The binder covered a face of a bacterial Gfo/Idh/MocA-like oxidoreductase N-terminal domain made up of one helix, the loop after it and neighbouring strands. Much of this surface was hydrophobic, with acidic side chains at its edges. The binder was a 63-residue minibinder.

Target: MAGTLNWGILGTGRIAGTFARGLAASRSGRLVAVGSRTGEGAERFGEAFGVPRRHASYDALLADDGVEAVYIATPHPAHAEWAIKAAEAGKHVLCEKPLTLNHAEAMVVV

Starting binder: SAEAIFDELREMKKGAASSKGPVNISFAEFVEFVKDEEDGLELLAEFNDLASEIMLIRKAANQ

Predicted structure:
């Protein structure tokens, strides 16, 4: 195994772009997919950051078997919902604010 | 270095609340701390390497 982690970004706001820049400069992470609420949003983000897979929905991103970890970049009200869904889809999850640290970690660990 | 900044933020959060368990530093918190640094992109890359390496270790441990 090459020792790189395949990341997806859920959301296409400003912080998502900053995360994408960090991944592009990293050695252990690779940005392979992005999900937006719209196909247009995903395409614009993908063109800006060279993202190969661009999903027109958050659910489509979570169904991408090539995505191992997900950064949850949605607005705060949606964070918990999508963090739980990502964990249920078997992804490692990085979210901006743990709503219940034990809940999110338990879903990822179990 | 990103590890030094990460440790400083972690210690500040430990002192600010009587929390149980590990103190988490969000990416947005890290970004605010390094946004005006001359080497900000290298620090962002180090954050991503840290997060990726931790998750790679967890992935290996679950196999």
């Amino acid at each position: 195994m090459a020792g790189t982690l395949n990341w997806g970004i859920l959301g296409t706001g400003r912080i998502a772009g900053t995360f994408a820049r960090g991944l592009a400069a990293s050695r252990s992470g690779r940005l392979v997919a992005v999900g937006s609420r719209t196909g247009e949003g995903a395409e614009r983000f993908g063109e800006a950051f060279g993202v190969p897979r661009r999903h027109a929905s958050y659910d489509a991103l979570l169904a991408d078997d090539g995505v191992e970890a997900v950064y949850i970049a949605t607005p705060h009200p949606a964070h918990a919902e999508w963090a739980i869904k990502a964990a249920e889809a078997g992804k490692h999850v990085l979210c901006e604010k743990p709503l219940t640290l034990n809940h999110a970690e338990a879903m990822v660990v179990v | 270095s990103a590890e030094a900044i990460f440790d400083e933020l972690r210690e500040m959060k430990k002192g600010a609340a009587s929390s149980k368990g590990p103190v988490n530093i969000s990416f947005a918190e890290f970004v605010e701390f390094v946004k005006d640094e001359e080497d900000g992109l290298e620090l962002l890359a180090e954050f991503n390497d840290l997060a990726s390496e931790i998750m790679l270790i967890r992935k290996a441990a679950n196999q």

At the start, the binder's second helix rested near target I15, F19 and E96, while its third ran along the target helix, over the S26–S28 loop and on toward W7 and E68. All structures and outcomes here were computed, and none was tested by experiment. Every edit was to the binder, and the parent sequence means the best design up to that point.

## Design 1

F27→D/D49→H/L56→S ranked lower than the starting sequence, and the model could not place it reliably. Binder F27 had nestled among target I15, T18, F19 and Y71, a largely nonpolar patch where a carboxylate would probably be costly. The edits also replaced D49, which hydrogen-bonded to the target loop, and L56, which covered target G3–L5.

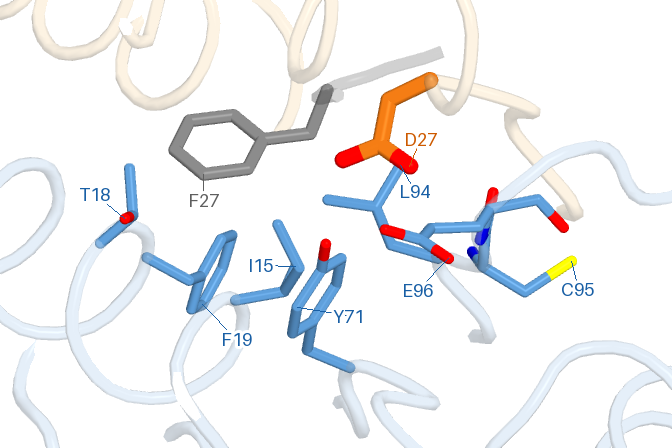
F27→D near target I15, F19 and Y71, with the old side chain gray, the new one orange and target residues blue. These views use one predicted model apiece and draw its polar contacts as dashes; a bond that most other predictions lack is treated as absent in the text.

## Design 2

With A45→Y/R58→N, the design was far less likely to bind, by the model, and its position was uncertain. Both sites lay in the third helix, A45 against target A25 and R58 only grazing target H92. Tyrosine may have been too bulky for an alanine's space.

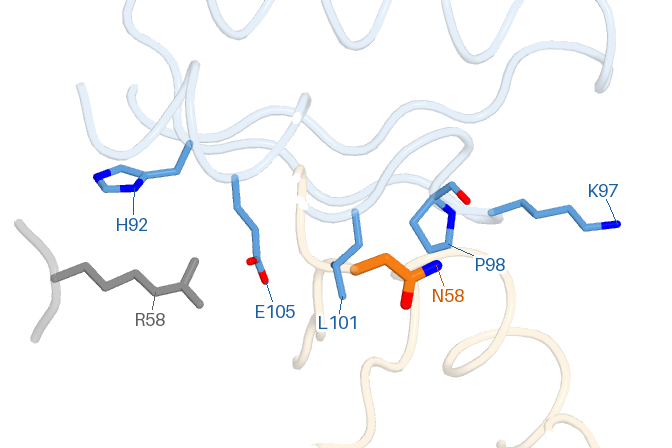
R58→N overlaid on the earlier pose, near target H92 and K97.

## Design 3

V23→I/A28→V left the ranking essentially unchanged. Binder V28 kept the backbone hydrogen bond to target E96 and added packing against it and target I15. Position 23, in the binder's strand, made no lasting contact with either side chain. The parent sequence stayed.

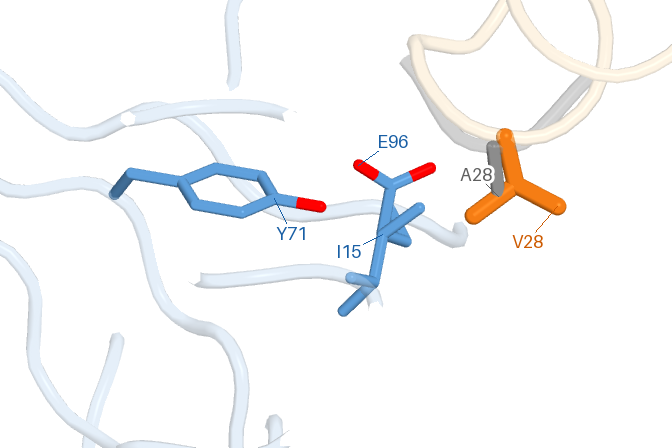
A28→V beside target I15 and E96.

## Design 4

The modelled interface deteriorated sharply with N48→D/K59→R, leaving no dependable pose. Binder N48 had lain against target F19, G22 and L23, where aspartate would bury a charge. Arginine could in principle have kept K59's salt bridge to target E68, making N48→D the likelier cause.

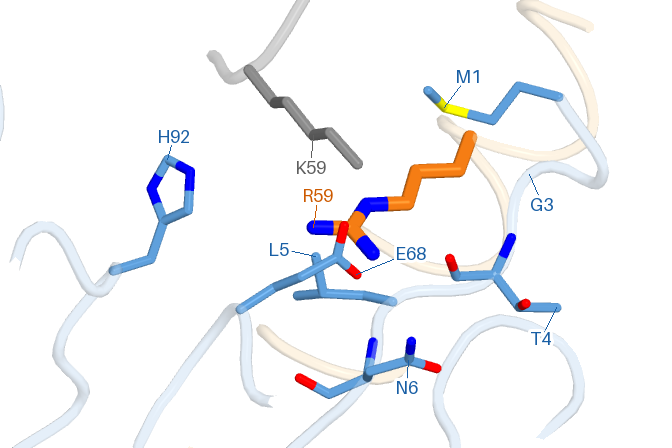
K59→R overlaid on the earlier pose, near target E68.

## Design 5

F27→Y/A28→V ranked higher and became the parent sequence. The tyrosine kept target I15, F19 and Y71, gave up T18 and gained a backbone hydrogen bond to E96. Binder V28 and V31 now also touched target I15. Fuller coverage of that isoleucine may have helped, though A28→V had brought no gain in design 3.

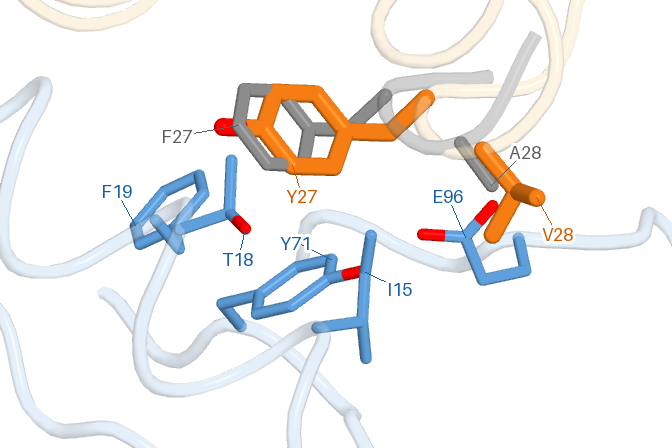
F27→Y/A28→V among target I15, F19, Y71 and E96.

## Design 6

Y27→I/E53→W/R58→K was computed to be strongly unfavorable, with no trustworthy placement. It removed the ring lying against target F19 and Y71, along with the side chain that hydrogen-bonded to target S28. Either loss could have mattered, while binder R58 had been only marginally involved.

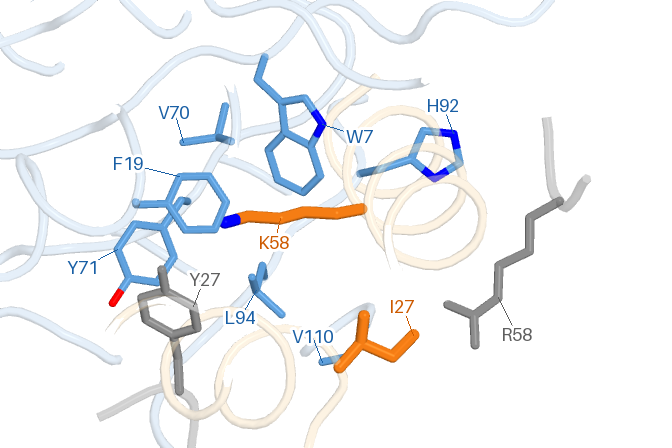
Y27→I/R58→K overlaid on the earlier pose, near target F19, Y71 and H92.

## Design 7

D49→E/K59→L ranked far lower, and no clear pose emerged. Binder D49 had hydrogen-bonded to the backbone of target R27 and S28, a geometry that the longer glutamate might miss despite its identical charge. Leucine could not replace the salt bridge to target E68.

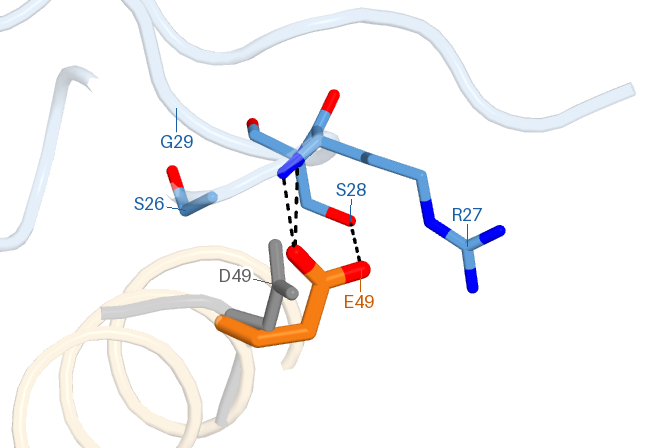
D49→E at the target's S26–G29 loop.

## Design 8

For E32→M/D49→A/E53→D, predicted binding became much less likely and the placement unreliable. Binder E32 had no consistent target partner. The other edits removed one carboxylate and shortened another, plausibly undoing the hydrogen bonds to target R27 and S28.

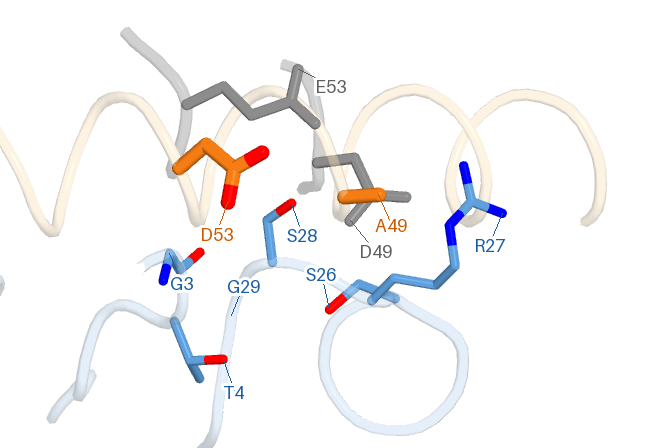
D49→A/E53→D overlaid on the earlier pose, beside target R27 and S28.

## Design 9

V23→I/N48→F improved the modelled interface, and both edits were carried forward. Binder F48 reached target W7, F19, L23 and L94, a hydrophobic cluster suited to a ring. The pose shifted, and binder I23 and I25 formed backbone hydrogen bonds with target V93, pairing strand against strand. Binder Y27 left target I15 and F19 for L94–K97.

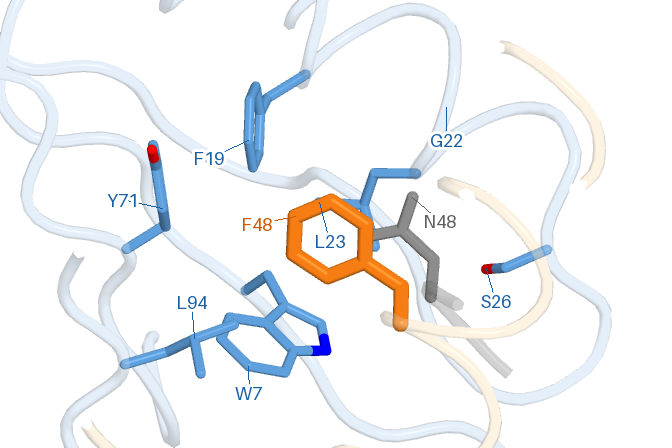
N48→F among target W7, F19, L23 and L94.

## Design 10

I23→H/E29→R was much less likely to bind, by the model. The binder moved and lost its pairing with target V93, leaving H23 brushing the target's C-terminal valines and R29 without a partner. Histidine favors strands less than isoleucine does, which may have contributed.

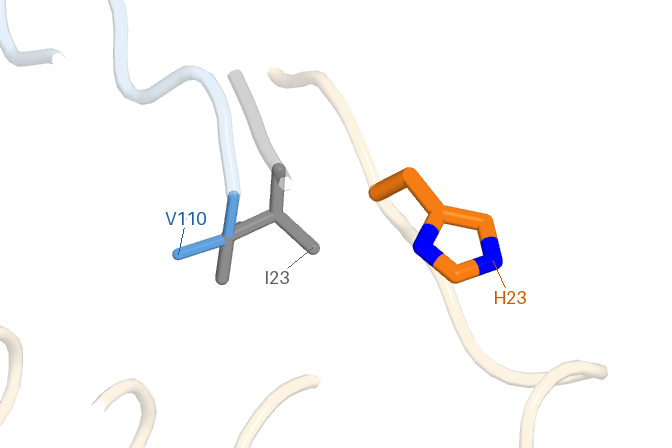
I23→H near target V110, with the old binder overlaid on the new pose.

## Design 11

A steep fall in rank followed I23→G/F48→W, and the pose was unresolved. Glycine probably loosened the binder strand that had paired with target V93. Tryptophan may also have overfilled the space between target W7, F19, L23 and L94.

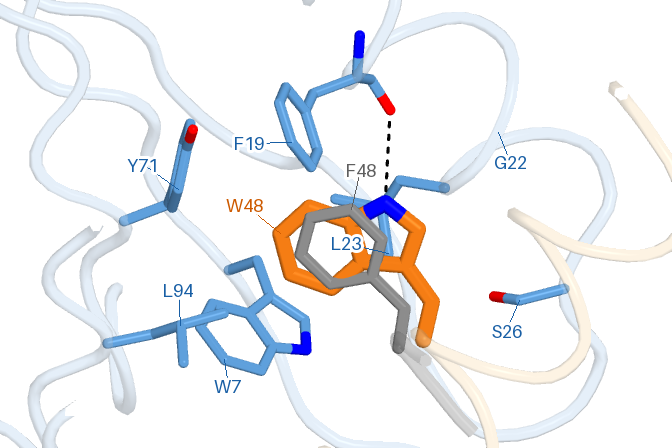
F48→W among target W7, F19, L23 and L94.

## Design 12

Y27→F/V31→A/F48→N was computed to be strongly favorable and gave the next parent sequence. Binder F27 returned to target I15, T18, F19 and Y71, and N48 to F19, G22 and L23. The strand pairing slid along, joining binder I23 to target V93 and C95, and binder I25 to C95 and K97. Binder E8 gained a salt bridge to target K97.

Only V31→A separated this sequence from design 3, so alanine made the difference in that background. It scarcely touched target I15 and T18, and its small size perhaps let the second helix and the strand settle together.

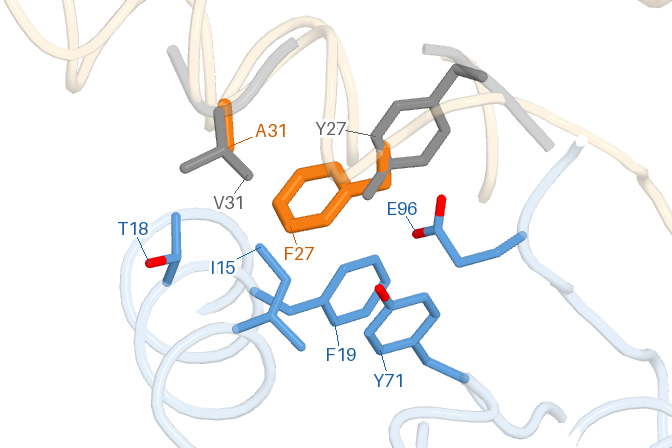
Y27→F/V31→A near target I15, T18 and F19, with the old binder overlaid on the new pose.

## Design 13

With I25→V/E53→F, the modelled interface deteriorated badly and no reliable pose remained. Valine offered less side chain to pack against target L94, and phenylalanine could not hydrogen-bond to target S28. Their effects could not be separated.

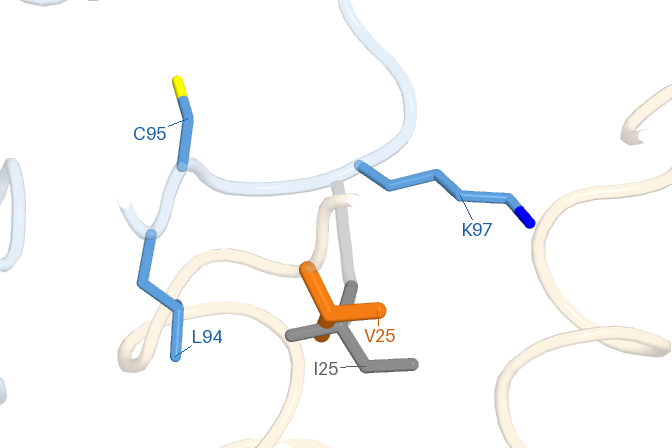
I25→V overlaid on the earlier pose, beside target L94, C95 and K97.

## Design 14

S26→M/E53→Q ranked well below the parent sequence. Glutamine kept the hydrogen bond to target S28, but the pose shifted, breaking the K97 salt bridge and the packing on target V93 and L94. Binder S26, in the loop after the strand, had made only glancing contacts, so its contacts did not explain the loss.

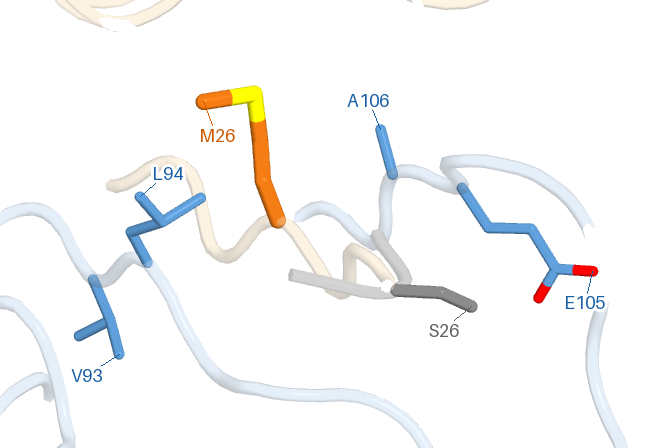
S26→M near target E105 and A106, with the old binder overlaid on the new pose.

## Design 15

The model judged V28→A/N48→L far less likely to bind. Leucine touched the same target residues as asparagine had, F19, G22 and L23, while alanine no longer packed against target E96. The binder shifted and lost both the V93 pairing and the K97 salt bridge.

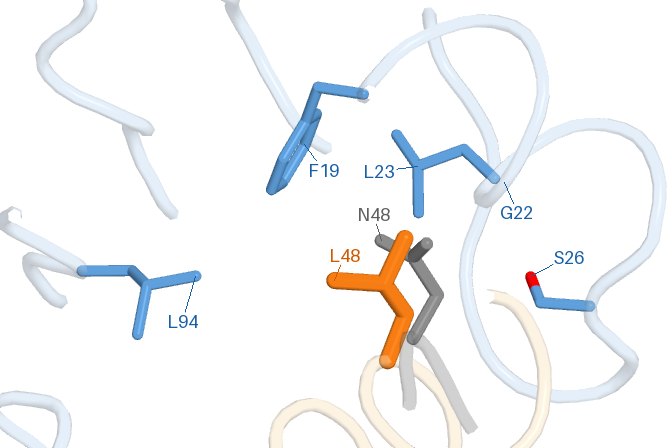
N48→L against target F19, G22 and L23.

## Design 16

N24→S/N48→L was computed to be highly unfavorable. Binder N24 had rested on target K97, whereas serine only skimmed target P98, V109 and V110. L48 kept the asparagine's neighbours, yet the V93 pairing and the salt bridge again disappeared.

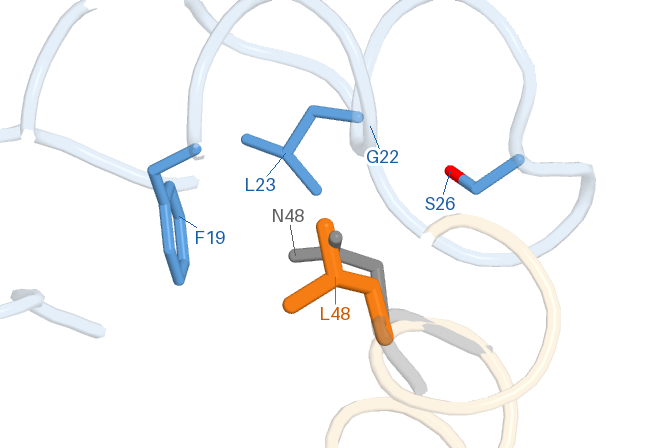
N48→L beside target F19, G22, L23 and S26.

## Design 17

P22→E/L44→V/D49→F fell far down the ranking and could not be positioned with confidence. Binder P22 had packed on target V93, and L44 on target T18. Phenylalanine at 49 could not make the aspartate's hydrogen bonds to the target loop, one plausible cause among three.

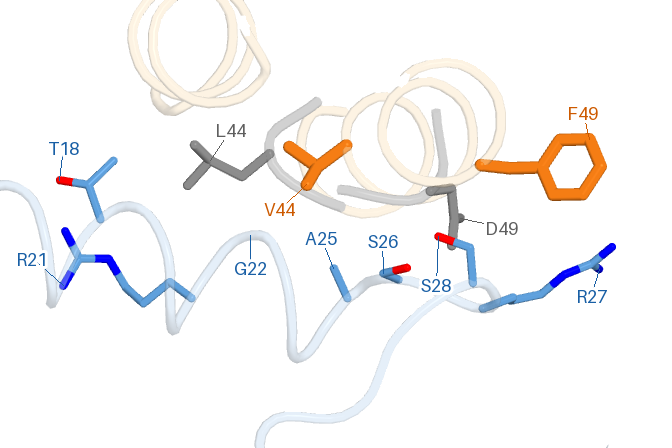
L44→V/D49→F near target T18, R27 and S28.

## Design 18

V28→T/N48→L made the modelled interface much worse. Threonine added a hydrogen bond to target E96, but the V93 pairing and K97 salt bridge were lost. All three designs with L48 shared these losses, implicating leucine, although it was never tried alone. Its local contacts gave no explanation, and hydrophobicity alone seemed insufficient, since F48 had been accepted in design 9.

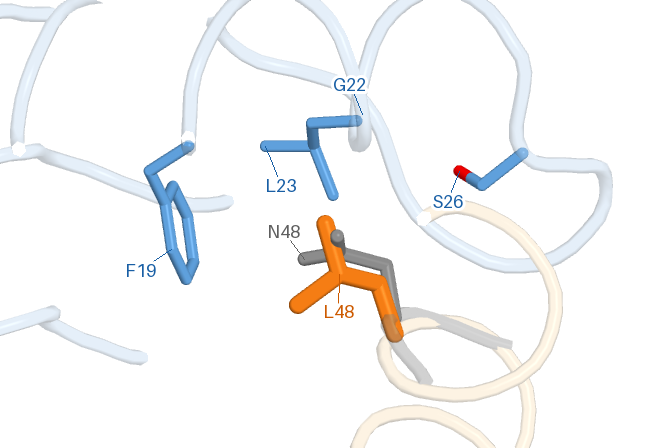
N48→L next to target F19, G22 and L23.

## What the predictions favor

Design 12 was the best overall. It ranked far above the start, with a confidently predicted interface and net edits of V23→I/A28→V/V31→A.

Final binder: SAEAIFDELREMKKGAASSKGPINISFVEFAEFVKDEEDGLELLAEFNDLASEIMLIRKAANQ

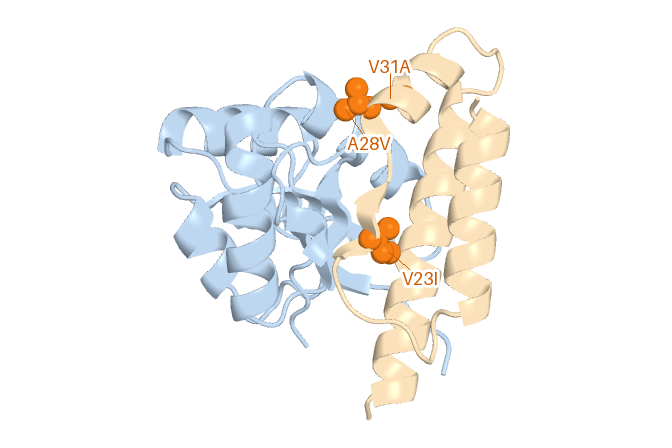
The final complex, with the target pale blue, the binder pale orange and side chains that differ from the start as orange spheres.

The predictions favored a binder strand paired along target V93–K97, with strand-forming isoleucines at 23 and 25 covering target L94 and binder E8 reaching K97. In the second helix, they favored phenylalanine at 27 for the patch around target F19 and Y71, valine at 28 against I15 and E96, and a small alanine at 31.

In the third helix, the preferred arrangement had a small A45 against target A25, N48 over F19 and G22, and D49 and E53 hydrogen-bonding to the R27–S28 loop. Binder M55 covered the hydrophobic strands near target W7, and K59 paired with target E68.

Every design that replaced D49 or E53 ranked lower, as did those with aspartate or isoleucine at 27, glycine or histidine at 23, or aspartate, leucine or tryptophan at 48. The predictions argued for avoiding these edits, though each was tried only in combination with others.